A tryptophan, with its broad double ring, stands out among the loop residues at one site on a thioredoxin from Pandoraea. That protein is the target for a 64-residue helical minibinder.

Target sequence: MNNVTAIQNHKHFEACLSEFSTLQVAYFYTPWSKSCQLFAQEFVNVTNKFADSVQFLKIDIERCEDTARAHRICCTPTFVFYVQNQKVAEFSEPNGEALTELIELHKSG

Starting binder: VKSAALERVEREPWDLDKRIRRLLYQTNDLDELAEYLKENGISEAEREEAVRIKREYLEERRKQ

In silico complex, binder last:
Amino acid sequence: MNNVTAIQNHKHFEACLSEFSTLQVAYFYTPWSKSCQLFAQEFVNVTNKFADSVQFLKIDIERCEDTARAHRICCTPTFVFYVQNQKVAEFSEPNGEALTELIELHKSG
Amino acid sequence: VKSAALERVEREPWDLDKRIRRLLYQTNDLDELAEYLKENGISEAEREEAVRIKREYLEERRKQ
């Protein structure tokens, strides 16, 4: 069990954003996407590295279409960065090193 | 009845056939996307449209 919260619906997503004031990373994915499947281990490594300082949310874009539409998601994986319920960055590359660098940038402020 | 001037990015990806839309989600690499579409039997015309929509989406995101 990792530190990633599986979003059940759009209301759940909004509630999670409201509860946390430090960096949150919303991971938009599909379980059948080749890119997401190949990236899966790298993502686990990233979430483990930041488990005590970053809240990770995962959003299945087909189960949570309203949330995905609100973010205009057109590819997976897509990562949207939130601080204090405000979007501060977006990153759509299956690249763990780049994701780590963006997390380090935004978690320190 | 239908307007050709509607917003491209927010509506066009969701207007695509679900089978094509799911392939769009797999990659941001346009060459890889074209290969996935071809492997899945998508016609040349539909592949060209899907790649155009993806390219425009990526271009819009770069400007942000």

Every structure and outcome here is a computed prediction, untested at the bench. Each mutant is built from and compared with the reference, the best design so far. At first that is the starting binder, which has no reliable placement on the target.

## Positions 11, 26 and 27

If p.Arg11Asp + p.Gln26Tyr + p.Thr27Phe were made, in helix 1, helix 2 and the following loop, would binding suffer? Yes, it is predicted to. Neither design has a dependable pose, so contacts cannot explain why.

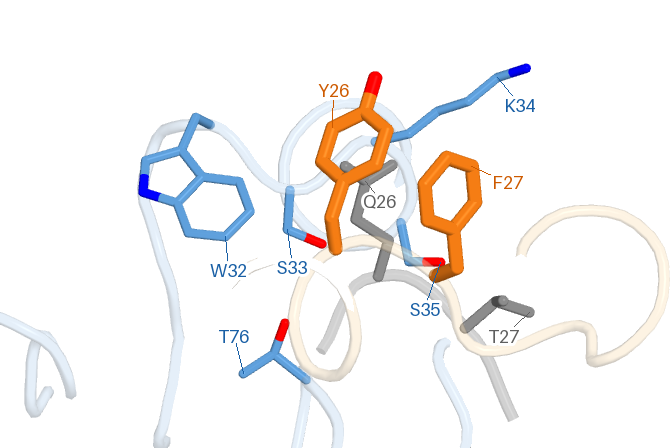
Binder changes p.Gln26Tyr + p.Thr27Phe, old side chains in gray and new in orange, with target Trp32, Lys34 and Thr76 in blue. These views use one predicted model apiece and draw its polar contacts as dashes; the description keeps to bonds found in a majority of the models.

## Valine at 57

Is p.Tyr57Val, in helix 4, worth synthesizing for tighter binding? Probably not; predicted binding looks unchanged. With a small branched side chain replacing the ring, the binder's placement remains uncertain.

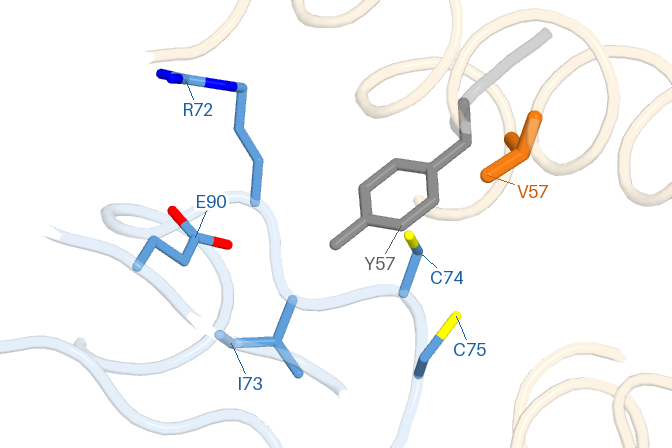
The p.Tyr57Val change with target Arg72, Cys74 and Cys75.

## Tyrosine at 26

Could p.Gln26Tyr alone cost the binder some grip? No, the modelled grip tightens, and this mutant becomes the reference.

A defined pose emerges, with Tyr26 lying against target Trp32 and Lys34 and forming a backbone-to-backbone hydrogen bond with that lysine. The ring plausibly helps seat helix 2. The earlier triple's setback therefore probably involves its other changes.

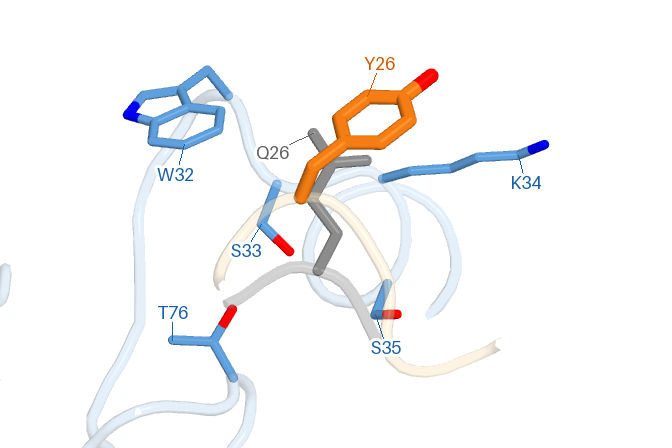
The p.Gln26Tyr change with target Trp32, Lys34 and Ser35.

## Isoleucine at 23

Binder Leu23, in helix 2, only grazes target Trp32. Would binding suffer with p.Leu23Ile? Yes, computed binding weakens, and the pose becomes uncertain. So faint a contact explains little, though isoleucine's branching near the backbone may suit the helix less well.

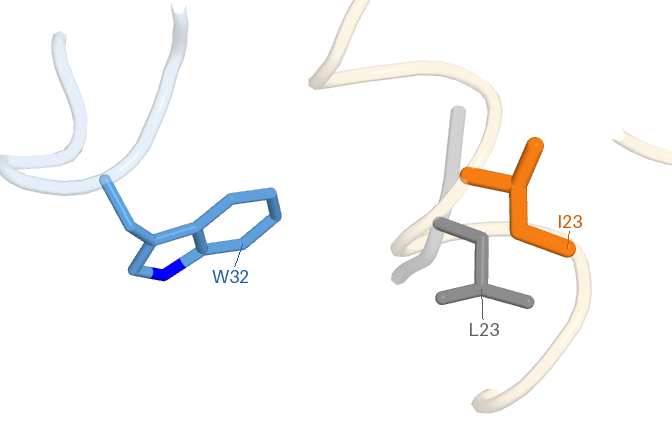
The p.Leu23Ile change beside target Trp32.

## Positions 13, 21 and 22

Binder Pro13 in helix 1 and Arg21 in helix 2 rest on target Cys74, while binder Arg22 forms a salt bridge with target Glu62. Is p.Pro13Trp + p.Arg21Ile + p.Arg22Met worth making? No, it is expected to bind far worse.

No clear pose survives. Removing positive charge near an acidic part of the target is a plausible cause, but the changes cannot be separated here.

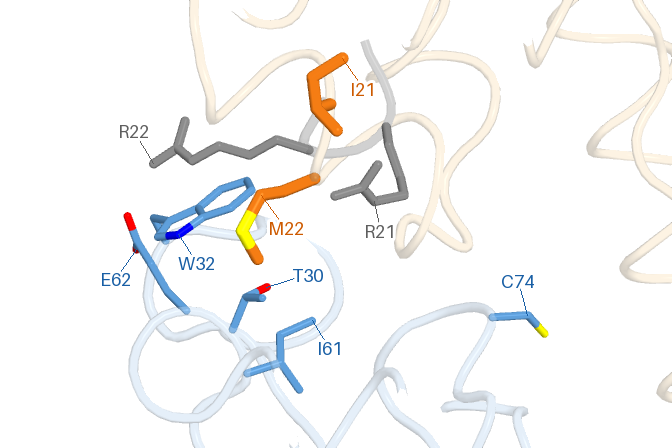
The p.Arg21Ile + p.Arg22Met changes with target Trp32, Glu62 and Cys74.

## Aspartate at 32

Binder Glu32, in helix 3, lies against target Lys34 and pairs with its charge. Could p.Glu32Asp cost some grip? Yes, the predicted grip loosens. Aspartate keeps the salt bridge but loses the packing, and being one carbon shorter it may hold the lysine in a less comfortable geometry.

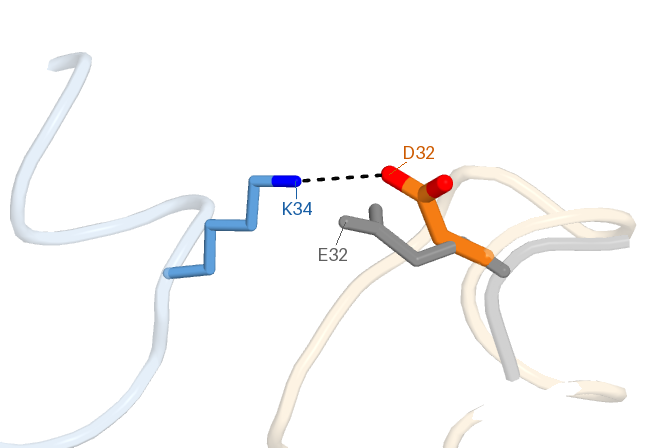
The p.Glu32Asp change beside target Lys34.

## Tyrosine at 22

Binder Arg22 both presses against target Glu62 and makes a salt bridge to it. If p.Arg22Tyr were made, would binding suffer? Yes, severely, by prediction. The binder loses its defined placement, probably because a rigid, neutral ring cannot replace a flexible positive side chain next to a carboxylate.

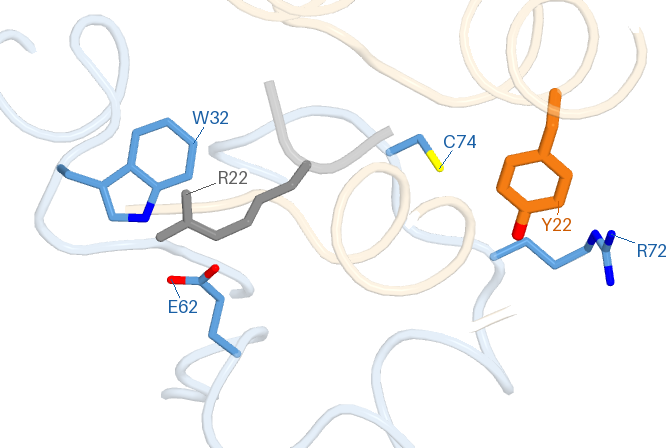
The p.Arg22Tyr mutant laid onto the reference pose, with target Trp32 and Glu62.

## Leucine at 21

Binder Arg21 touches target Cys74 but sits near another positive charge, target Arg69. Is p.Arg21Leu worth synthesizing? No, it is predicted to bind worse, and its pose is unresolved. Arginine's reach or polarity seems to outweigh any repulsion from its neighbour.

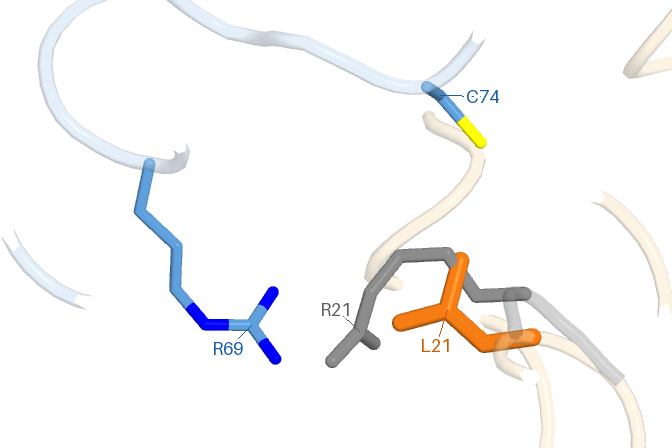
The p.Arg21Leu change with target Arg69 and Cys74.

## Positions 23, 57 and 61

Binder Leu23 brushes target Trp32. In helix 4, Tyr57 covers target Cys74 and Cys75 and hydrogen bonds to that loop's backbone, while Arg61 pairs with target Glu90. Could p.Leu23Ser + p.Tyr57His + p.Arg61Met cost some grip? Yes, the modelled grip loosens greatly.

The mutant cannot be placed reliably. Disrupted helix 4 contacts may contribute, though no single change can be blamed.

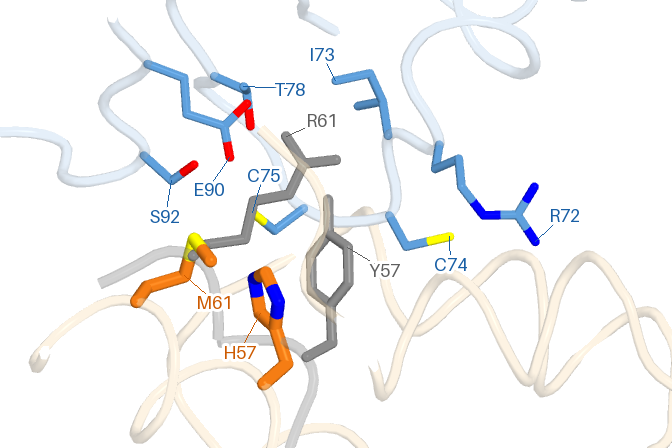
The p.Tyr57His + p.Arg61Met changes laid onto the reference pose, with target Cys74, Cys75 and Glu90.

## Positions 32, 54 and 61

Binder Glu32 and Arg61 form salt bridges with target Lys34 and Glu90, respectively, and Lys54 in helix 4 hydrogen bonds to the backbone of target Cys74. Would binding suffer with p.Glu32Ile + p.Lys54Met + p.Arg61Gln? Yes, computed binding falls sharply.

There is no trustworthy pose, perhaps because too many polar interactions go at once.

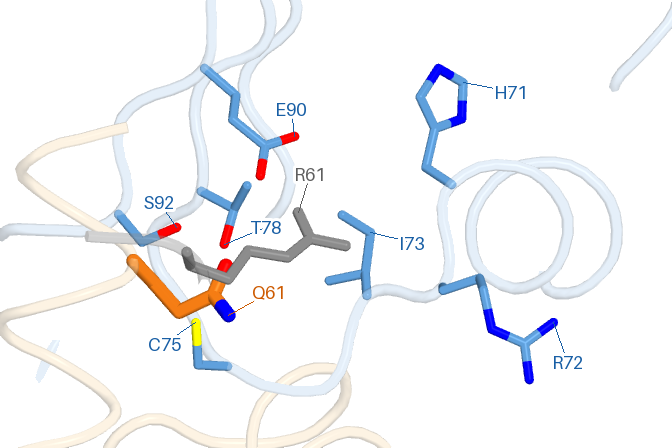
The p.Arg61Gln change laid onto the reference pose, with target His71, Arg72 and Glu90.

## Histidine at 61

Besides pairing with target Glu90, binder Arg61 hydrogen bonds to the target backbone at His71 and Arg72. Is p.Arg61His worth making? No, weaker binding is expected.

Histidine merely skims target Glu90 and Ser92. Shorter and mostly uncharged, it probably cannot reproduce arginine's long polar reach.

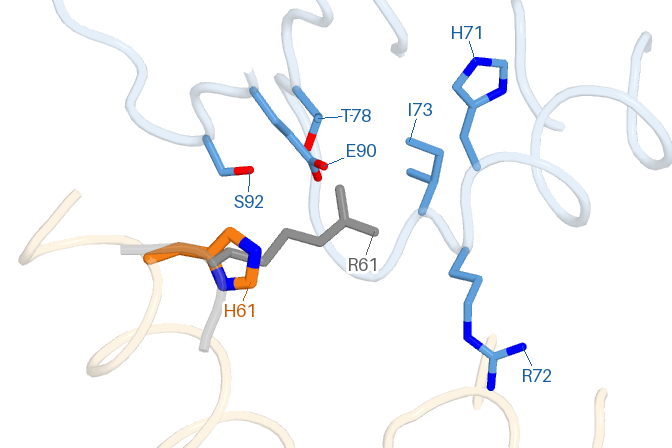
The p.Arg61His change with target His71, Arg72, Glu90 and Ser92.

## Positions 11, 13 and 19

Binder Pro13 rests on target Cys74, while Arg11 in helix 1 and Arg19 in helix 2 make no lasting target contact. Could p.Arg11Ala + p.Pro13Phe + p.Arg19Lys cost some grip? No, the predicted grip tightens greatly. All three changes join Tyr26 in the new reference.

Phe13 also sits on target Cys74. New packing appears elsewhere: binder Glu10 on target Cys74, binder Tyr36 on target Trp32, and binder Arg61 on target Ser92. Meanwhile, hydrogen bonds to the target backbone disappear, from binder Asn28 to Thr76 and from binder Tyr57 to Arg72 and Cys74.

Replacing proline may steady helix 1 while offering a larger nonpolar surface, but no mutant isolates that change.

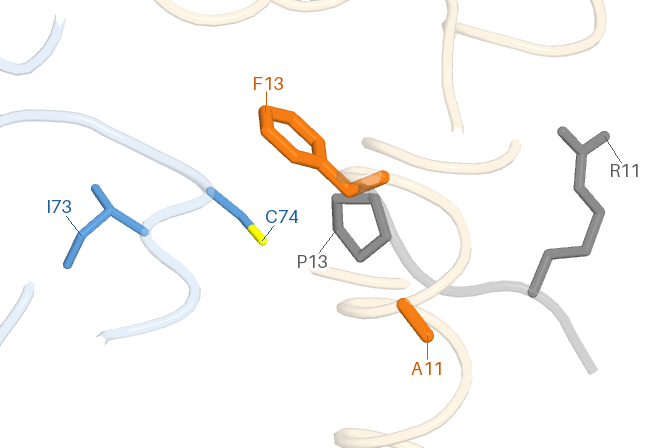
The p.Arg11Ala + p.Pro13Phe changes with target Ile73 and Cys74.

## Methionine at 26

Binder Tyr26 now lies against target Trp32 and Lys34, with backbone hydrogen bonds to target Lys34 and Ser35. If p.Tyr26Met were made, would binding suffer? No, it is predicted to hold steady, and the reference stays.

Methionine keeps the tryptophan contact and the backbone bond to the lysine, suggesting that this reference does not need a ring here.

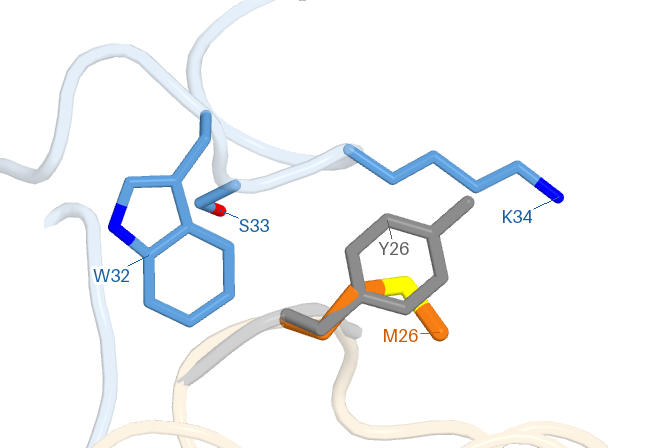
The p.Tyr26Met change with target Trp32, Ser33 and Lys34.

## Positions 10, 22 and 23

Binder Glu10, in helix 1, leans on target Arg72 and Cys74. Binder Arg22 meets target Glu62 and Trp32, and binder Leu23 grazes that tryptophan. Is p.Glu10Thr + p.Arg22Tyr + p.Leu23Phe worth synthesizing? No, modelled binding is much worse.

The pose is again undefined. Losing the Arg22 salt bridge could be enough, given how p.Arg22Tyr fares alone.

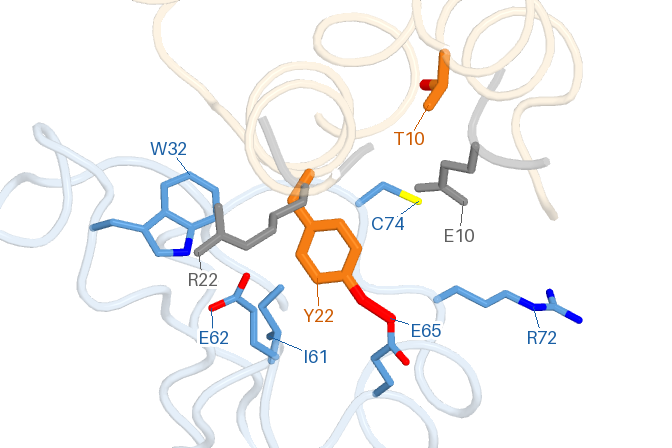
The p.Glu10Thr + p.Arg22Tyr changes with target Trp32, Glu62, Arg72 and Cys74.

## Phenylalanine at 25

Binder Tyr25, in helix 2, nestles among target Ile61, Ile73, Cys74, Cys75 and Thr76, hydrogen bonding to the Ile73 backbone. Could p.Tyr25Phe cost some grip? No, the computed grip stays as before, and tyrosine is retained.

Phenylalanine loses the hydrogen bond but keeps the packing, and binder Trp14 gains contact with target Ile73. The ring appears to matter more than its hydroxyl on this largely nonpolar patch.

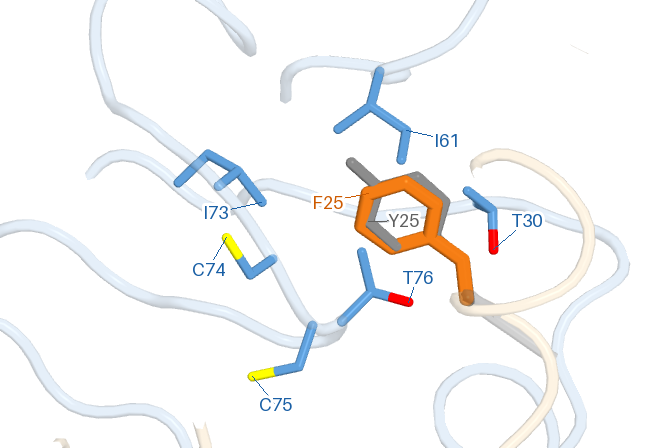
The p.Tyr25Phe change with target Ile61, Ile73, Cys74, Cys75 and Thr76.

## Positions 15, 32 and 36

Binder Asp15, in helix 1, has no regular target partner. In helix 3, Glu32 pairs with target Lys34 and Tyr36 rests on target Trp32. Would binding suffer with p.Asp15Ala + p.Glu32Tyr + p.Tyr36Phe? No, it is expected to hold steady, so the reference stands.

Phe36 keeps the tryptophan contact, while Ala15 and Tyr32 make no persistent contact. The salt bridge seems dispensable here, unless the other changes compensate.

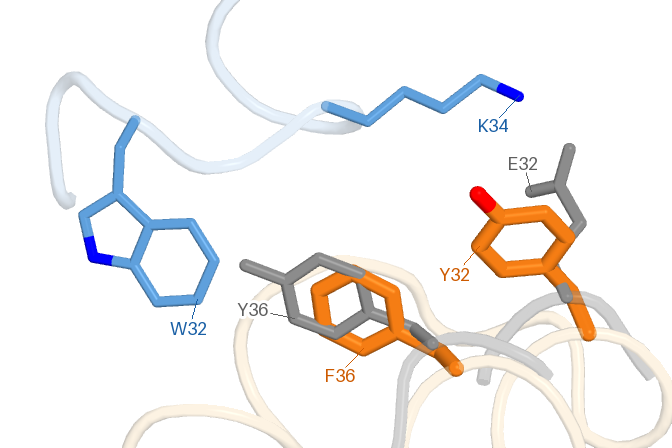
The p.Glu32Tyr + p.Tyr36Phe changes with target Trp32 and Lys34.

## Phenylalanine at 36

Is p.Tyr36Phe alone worth making, given that binder Tyr36 touches target Trp32? Probably not; predicted binding looks unchanged, and the change is left out. Phenylalanine meets the same tryptophan, so the contact likely relies on the ring they share.

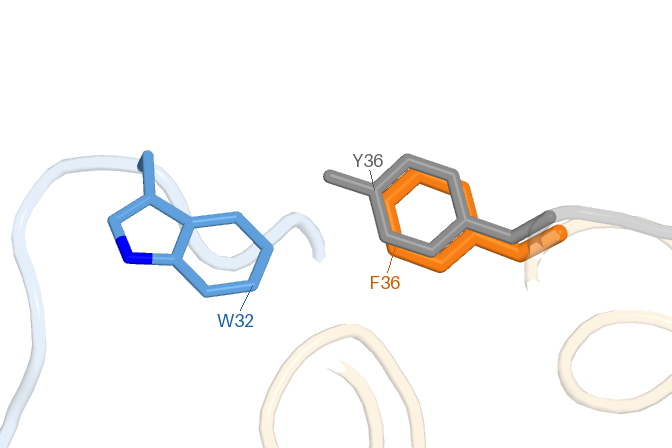
The p.Tyr36Phe change beside target Trp32.

## Methionine at 7

Binder Glu7, in helix 1, just reaches target Arg72. Could p.Glu7Met cost some grip? No, the modelled grip is much the same, and glutamate stays. Methionine's contact is equally faint, suggesting a position too peripheral for charge to matter much.

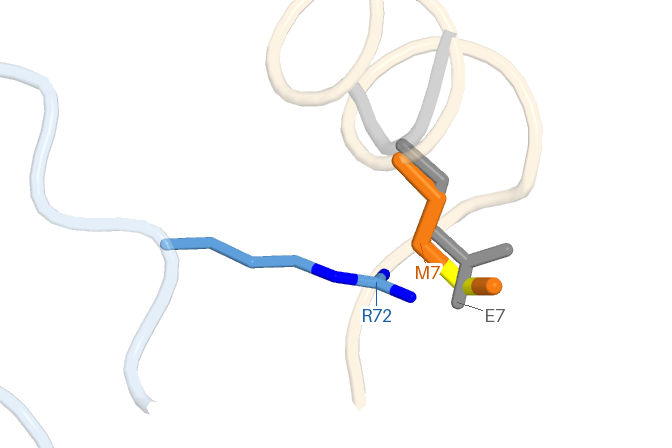
The p.Glu7Met change beside target Arg72.

## Glutamate at 26

Binder Tyr26 still lies across target Trp32 and Lys34. If p.Tyr26Glu were made, would binding suffer? No, it is predicted to hold, leaving the reference in place.

Glutamate keeps only the backbone bond to target Lys34, and binder Tyr36 also loses its packing against target Trp32. Once the rest of the binder is well seated, the backbone at position 26 may matter more than the side chain.

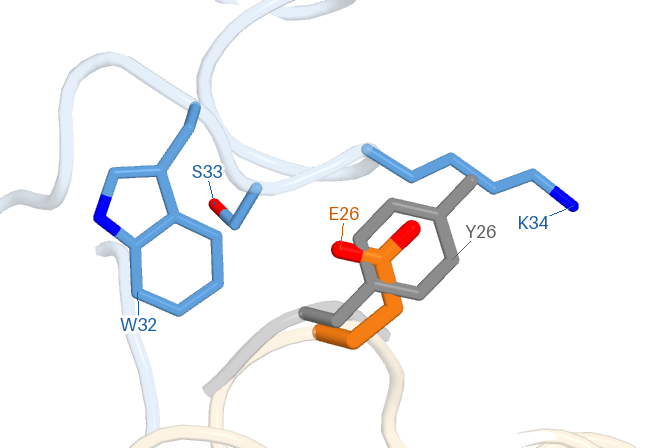
The p.Tyr26Glu change with target Trp32, Ser33 and Lys34.

## What this target wants

The best design carries p.Arg11Ala + p.Pro13Phe + p.Arg19Lys + p.Gln26Tyr. It has a confidently modelled interface and is predicted to bind far better than the start.

Final binder: VKSAALERVEAEFWDLDKKIRRLLYYTNDLDELAEYLKENGISEAEREEAVRIKREYLEERRKQ

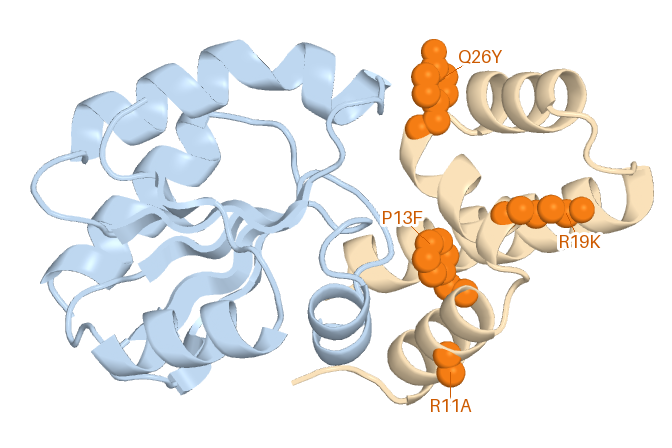
The final complex, with the target pale blue, the binder pale orange and side chains that differ from the start as orange spheres.

The predictions favor aromatic packing around the target's Arg72 to Thr76 loop, supplied by binder Phe13, Trp14, Tyr25 and Tyr57, although their separate contributions are not established. Either tyrosine or phenylalanine serves at binder position 25, and likewise at 36 against target Trp32. Tyrosine at 26 helps the starting binder, while the improved design also accepts methionine or glutamate, each keeping the backbone bond to target Lys34.

They also favor long, positive side chains at binder positions 21, 22 and 61. Arg22, paired with target Glu62, has the strongest support. In the final design, binder Arg21 joins Lys18 in pairing with target Glu65, and binder Arg61 hydrogen bonds to target Ser92. The changes to avoid, by these predictions, are swapping those arginines for neutral residues, replacing binder Leu23 with isoleucine, and shortening binder Glu32 to aspartate.